Engineer: The target is ribonuclease VapC from Methanoplanus: MIIFDTTFLVDLMRSYNNSGYKRAISYLREVTDSDETFATTFANVFELYKGAHKSDNPHRSIEKIDYILKLIPVLEFNRDYYDSYGKISAALEKKGTPIGKFDELIAAIAIYHNAGVVTNNTRDFSRVPGIEVINH
The starting minibinder is: HRYPLTDDNLREIGEAVAIVTRAFIMMVRRAIGNEDEDDPLELTGDRQSDLRFLVRLAIRNAVDKFNAEAAARAAQ

The predicted pose of the binder on its target:
């Protein structure tokens, strides 16, 4: 299973001529043509909506988000994520290597599903024990 | 398509079609001018290939959601 982080989803929302878009759509084709399942998480959707309300045109940005969410399934909240989050957040705090709270939650979901995370934030995600991180 | 056509099943099929249709329309609008410029629609080469892929993926995801919802109802 592949989990797409917010940085990948943002690249899919770029203009057709953007190099980040071209890499993102090429990778999405590759995963779609493989036996791998893919999704994003509800935590990533929260980050996308925050980004939309920071933009010059929130309404247009939300339209782009709605389009992307028709392409990529969303892993919704699951009570089984509580224990995974607790383990990961506590381990990072004990090591003195904190990451952002949404990144901890995304990592916890990824570990629970035995999924790799596709992200440009490789430095922070690589701090999570046992996680597979894929740069895009 | 040979499956039971109850009023609820017809409504669910109609909702799935509406989702796919909206996704396609939004993809065409994105290709035409949602990129902050008044670009003409050019369905050639890689742009056409990308649009075909994205439409197929949107349809697949909509169908998967429809089937998952139908399975959840059948398990009630």
């Amino acid at each position: 299973m592949i989990i797409f982080d917010t940085t990948f989803l943002v690249d899919l929302m770029r203009s057709y001529n953007n190099s980040g878009y071209k890499r993102a759509i090429s990778y999405l084709r590759e995963v779609t043509d493989s036996d791998e399942t893919f999704a994003t998480t509800f935590a990533n959707v929260f980050e996308l909506y925050k980004g939309a309300h920071k933009s010059d045109n929130p309404h247009r940005s939300i339209e782009k988000i709605d389009y992307i969410l028709k392409l990529i399934p969303v892993l919704e909240f699951n009570r089984d994520y509580y224990d995974s989050y607790g383990k990961i957040s506590a381990a990072l705090e004990k090591k003195g290597t904190p990451i952002g709270k949404f990144d901890e939650l995304i990592a916890a979901i990824a570990i629970y599903h035995n999924a790799g995370v596709v992200t440009n934030n490789t430095r922070d995600f690589s701090r999570v024990p046992g996680i597979e991180v894929i740069n895009h | 398509h040979r499956y039971p056509l109850t009023d609820d099943n017809l409504r669910e099929i109609g909702e799935a079609v509406a989702i796919v249709t909206r996704a396609f329309i939004m993809m065409v609008r994105r290709a035409i001018g949602n990129e902050d410029e008044d670009d003409p629609l050019e369905l050639t080469g890689d742009r056409q290939s990308d649009l075909r892929f994205l439409v197929r993926l949107a349809i697949r995801n909509a169908v998967d959601k429809f089937n998952a919802e139908a399975a959840a109802r059948a398990a009630q």

Analyst: Every structure and binding effect here is a computational prediction, not a measurement.

Engineer: Does M to L at position 27 reduce the binder's affinity?

Analyst: No, predicted affinity stays about the same. In helix 1, M27 rests against target Y67 and L71. Leucine loses L71 but keeps Y67, adding a backbone hydrogen bond to it. The starting design remains our reference.

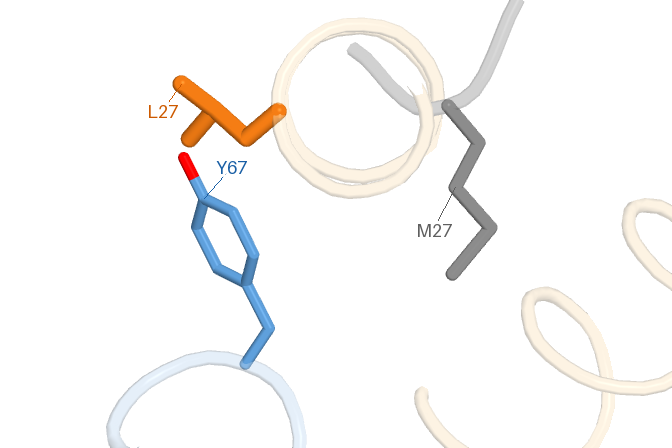
M to L at position 27 beside target Y67, with the old side chain gray, the new one orange and target residues blue. The close-ups each come from a single predicted structure, whose polar contacts are dashed; the text follows the consensus of the predictions, so the two can differ.

Engineer: Does M to I there make it bind better?

Analyst: No, modelled binding is similar. Isoleucine also keeps Y67 and loses L71, while binder D50 gains a hydrogen bond to target Y21.

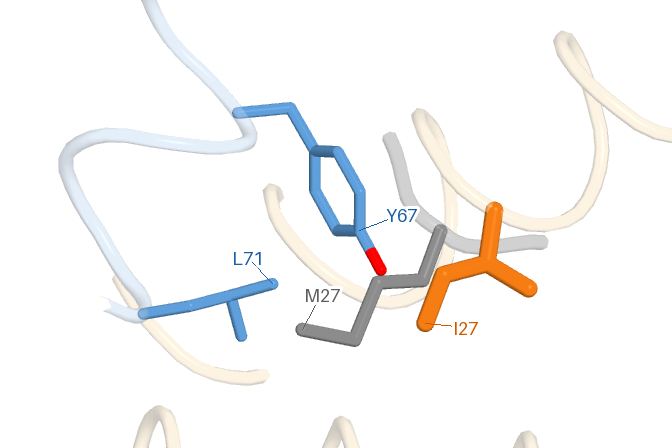
M to I at position 27, with target Y67 and L71.

Engineer: With M to F at position 27, should we expect improvement?

Analyst: No, expect no meaningful change. Phenylalanine loses both contacts and only grazes target K64, suggesting this design depends little on methionine's packing.

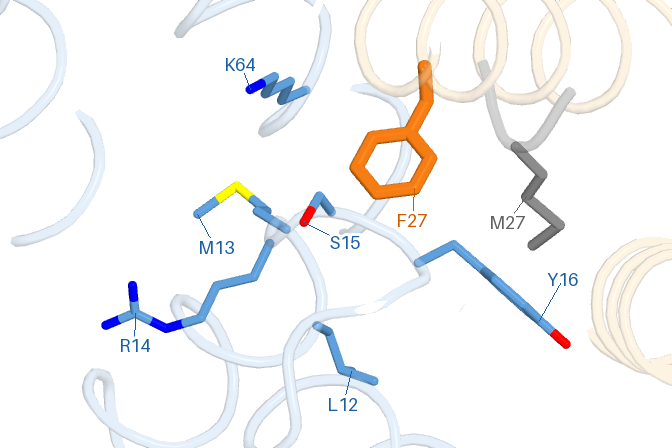
M to F at position 27, with target L12 through Y16 and K64.

Engineer: If the binder carried N to I at position 61, would binding strengthen?

Analyst: No, it is predicted to stay level. In helix 2, N61 hydrogen-bonds to target K70's backbone and touches P73. Isoleucine trades that bond for contact with L71. The pose shifts, and binder R47 loses its backbone bond to target Y16.

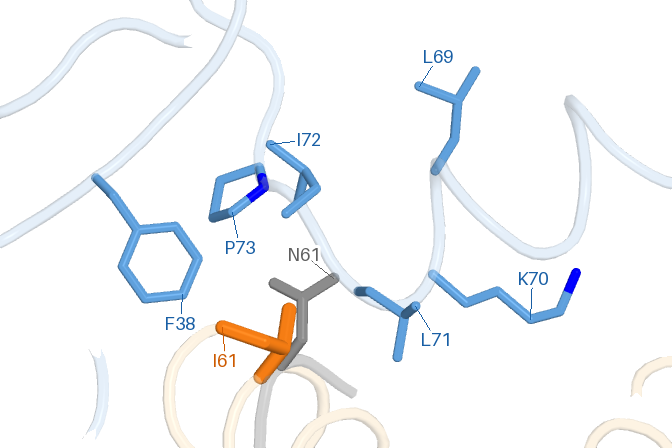
N to I at position 61, with target K70, L71 and P73.

Engineer: After N to R at position 61, does it bind more or less avidly?

Analyst: Neither, by prediction. Arginine gives up the K70 bond and lies along target L71, I72 and P73, so extra packing may compensate.

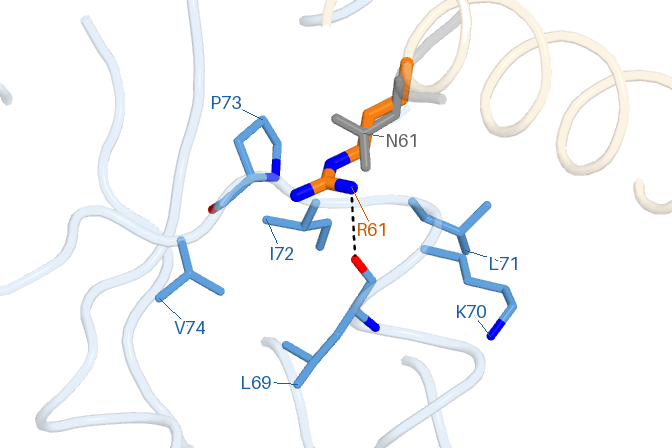
N to R at position 61, with target L69 through V74.

Engineer: Does R to E at position 30 reduce binding?

Analyst: No, predicted binding rises greatly. In helix 1, R30 touches target Y67 and hydrogen-bonds to L12's backbone. Glutamate instead forms a salt bridge with target K64. The binder shifts, bringing its A16 against target K70 and its I19 against D66 and K70. A negative charge probably suits this basic patch better. This mutant becomes the reference.

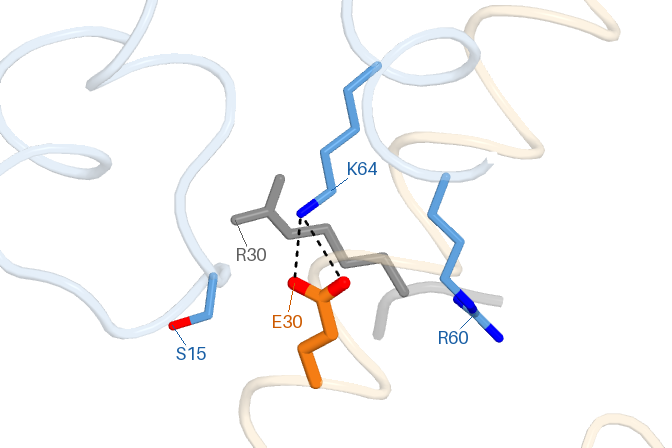
R to E at position 30, with target S15, R60 and K64.

Engineer: Do D to A at position 39, R to Q at 47 and A to L at 62 together reduce affinity?

Analyst: No, they raise predicted affinity. Position 39, in a loop, and 62, in helix 2, make no lasting target contact before or after. In helix 2, Q47 still touches target Y16, though binder positions 46 and 47 lose their backbone bonds to it. Binder L54 gains target Y67, and binder R56 no longer sits near the like-charged target R29. No single replacement can take the credit, and all three join the reference.

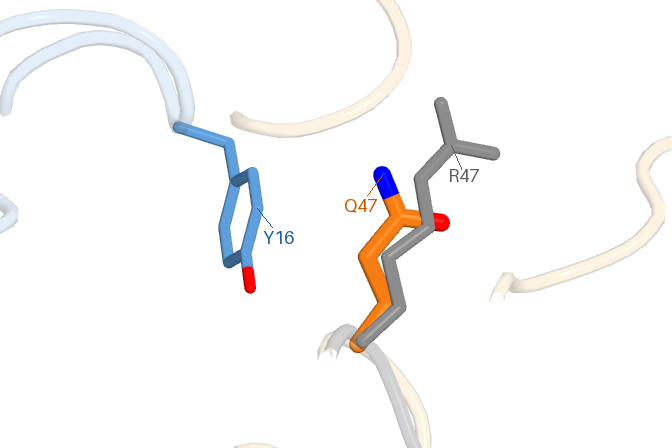
R to Q at position 47, with target Y16.

Engineer: Does F to K at position 53 make it bind better?

Analyst: No, computed binding barely moves. In helix 2, F53 covers target I25, L28, R29 and T32. Lysine keeps only R29 and puts like charges together. The contacts don't explain why this is tolerated.

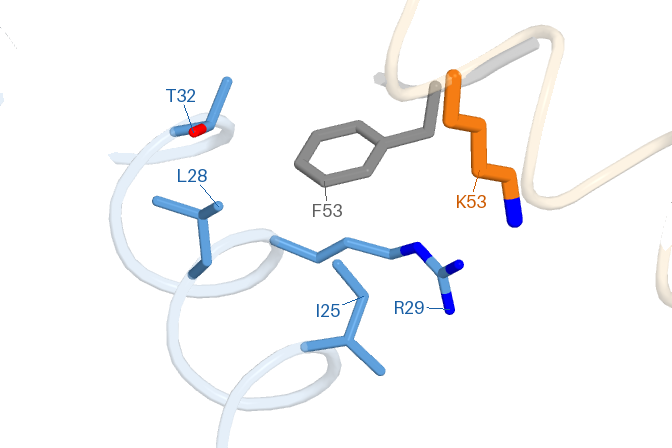
F to K at position 53, with target I25, L28, R29 and T32.

Engineer: Should we expect N to Q at position 67 to improve the binder?

Analyst: No, expect little change. Neither amide makes steady contact with the target from this helix 2 position.

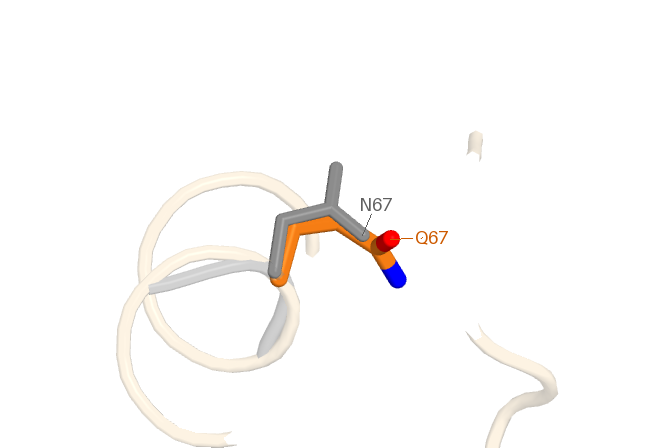
N to Q at position 67, with no target residue close enough to draw.

Engineer: Would R to H at position 22 strengthen binding?

Analyst: No, predicted strength is similar. In helix 1, R22 forms a salt bridge with target E63. Histidine touches and hydrogen-bonds to the same residue, which may be an adequate substitute.

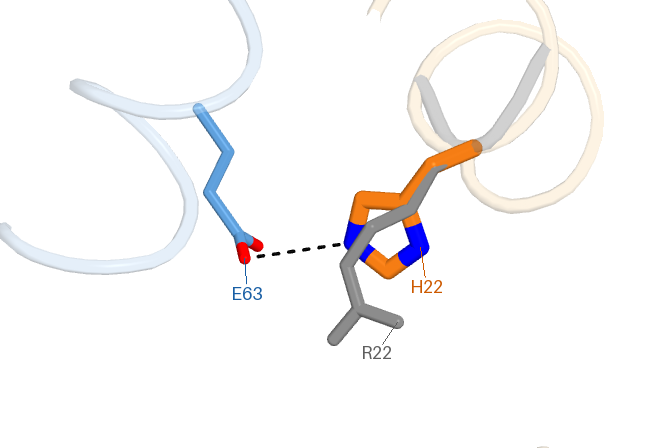
R to H at position 22, with target E63.

Engineer: After T to I at position 21, is binding more or less avid?

Analyst: Apparently neither, as modelled. This helix 1 position has no persistent target contact with either side chain.

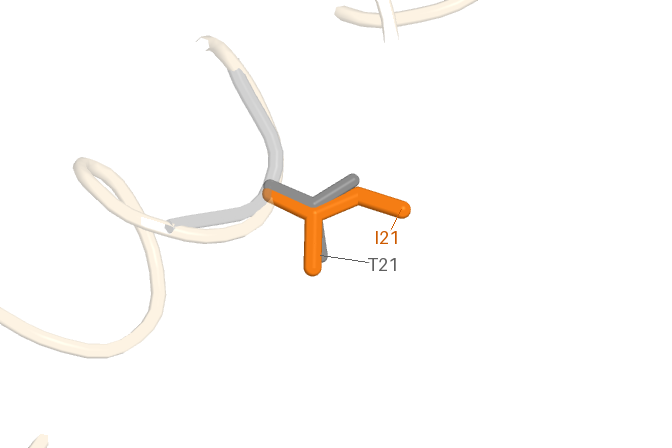
T to I at position 21, with no target residue close enough to draw.

Engineer: Does V to Q at position 20 reduce binding?

Analyst: No, predicted binding holds. In helix 1, V20 meets target Y67 and K70. Glutamine meets Y67 and L71 and hydrogen-bonds to Y67's backbone, perhaps offsetting the cost of a polar group there.

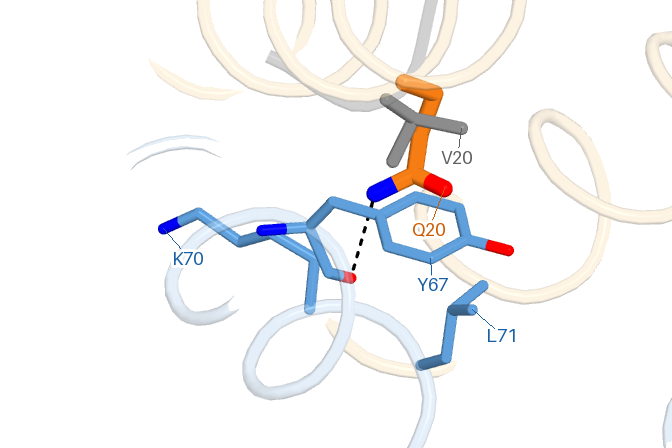
V to Q at position 20, with target Y67, K70 and L71.

Engineer: In the current reference, does M to L at position 27 reduce affinity?

Analyst: No, computed affinity is much the same. M27 now nestles among target M13, R14, S15, Y21 and Y67. Leucine exchanges R14 and S15 for K64 and preserves the backbone-to-backbone bond with target Y16, apparently filling the site adequately.

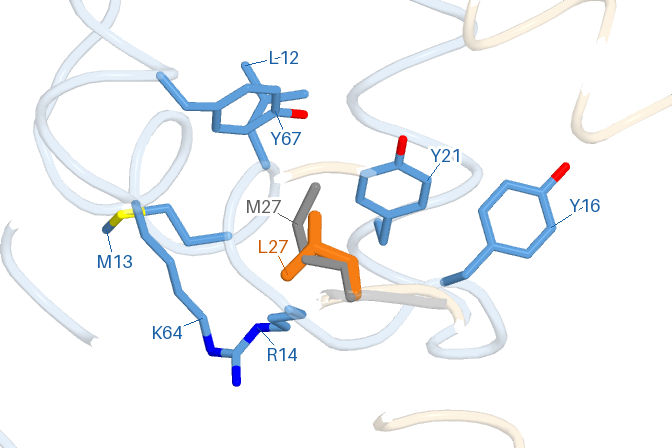
M to L at position 27, with target M13, Y16, Y21, K64 and Y67.

Engineer: Do V to A at position 20, Q to W at 47 and F to Y at 53 make it bind better?

Analyst: No, predicted binding is far worse. A20 loses target K70 and only brushes Y67. W47 adds a backbone bond to target Y16, and Y53 adds hydrogen bonds to target T32 and the backbones of L28 and R29. Binder L57 trades target F38 for T32. Lost packing may outweigh the new bonds, but no replacement is isolated.

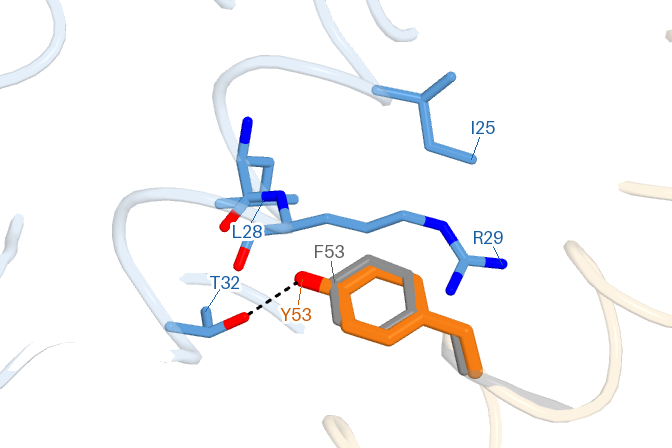
F to Y at position 53, with target I25, L28, R29 and T32.

Engineer: If we introduce F to A at position 24, should we expect improvement?

Analyst: No, expect a decline. In helix 1, F24 leans on target Y16, which alanine scarcely reaches. Binder D50 also loses its packing and hydrogen bond with Y16. The large ring probably helps seat that tyrosine.

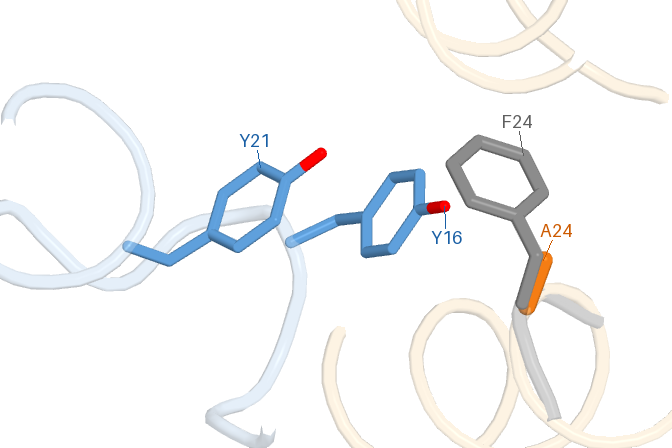
F to A at position 24, with target Y16 and Y21.

Engineer: With D to Y at position 50, would binding get stronger?

Analyst: No, it is expected to stay about the same. In helix 2, D50 hydrogen-bonds to target Y16 and forms a salt bridge with R29. Tyrosine loses both bonds but lies against Y16, I25 and R29, so packing may compensate.

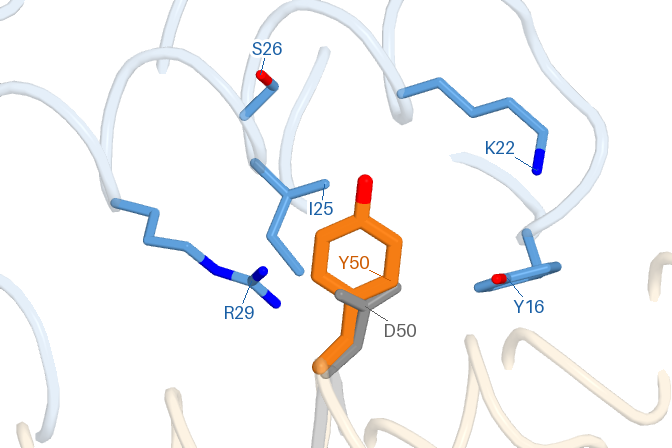
D to Y at position 50, with target Y16, I25 and R29.

Engineer: After E to L at position 30, Q to M at 47 and D to I at 50, does it bind more or less avidly?

Analyst: Less avidly, the predictions suggest. L30 touches target Y67 but loses glutamate's salt bridges to R60 and K64. M47 moves from target Y16 to I25, and I50 meets I25, L28 and R29 without aspartate's polar bonds. The pose shifts, separating binder A16 from target K70 and binder I19 from target D66 and Y67. Losing E30's charge is a plausible cause, though the replacements come together.

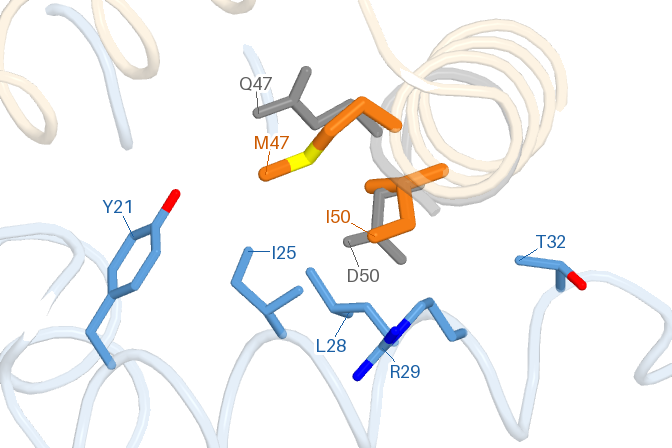
D to I at position 50 and Q to M at 47, with target I25, L28 and R29.

Engineer: Do V to I at position 20, E to Q at 35 and L to K at 57 reduce binding?

Analyst: No, modelled binding holds. I20 keeps target Y67 and K70 and adds L71. In the loop, Q35 swaps a salt bridge with target R60 for a hydrogen bond. In helix 2, K57 trades target L28 for T32 but retains F38 and L71, probably through its hydrocarbon stem.

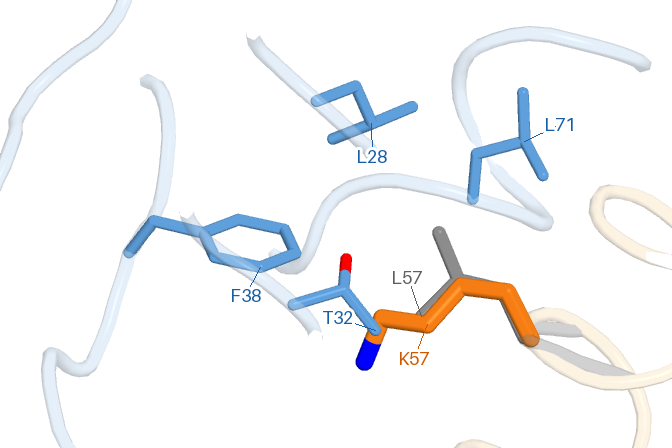
L to K at position 57, with target L28, T32, F38 and L71.

Engineer: Which design is best overall?

Analyst: The reference carrying E30, A39, Q47 and L62, predicted to bind far better than the start, with a confidently modelled interface: HRYPLTDDNLREIGEAVAIVTRAFIMMVREAIGNEDEDAPLELTGDQQSDLRFLVRLAIRNLVDKFNAEAAARAAQ

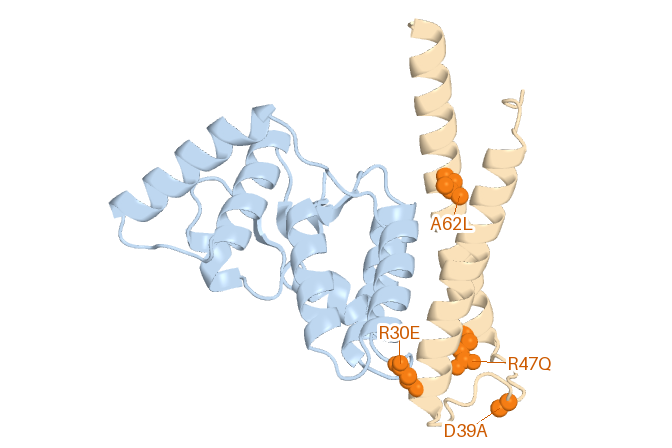
The final complex, with the target pale blue, the binder pale orange and side chains that differ from the start as orange spheres.

Engineer: What does this target want from a binder?

Analyst: The predictions most clearly favor an acidic side chain at binder position 30, facing target R60 and K64, and a bulky one such as phenylalanine at 24, against target Y16. Binder I19, V20 and M27 supply nonpolar packing around target Y67, while binder F53, L54 and L57 cover target I25, L28, F38 and L71. They also favor A39, Q47 and L62 as a set.

Positions 20, 22, 27, 50, 53 and 61 tolerate the single replacements tried, without predicted gain. The predictions argue against arginine at 30, alanine at 24, making 30, 47 and 50 nonpolar together, and combining alanine at 20 with tryptophan at 47 and tyrosine at 53, despite that mutant's extra hydrogen bonds.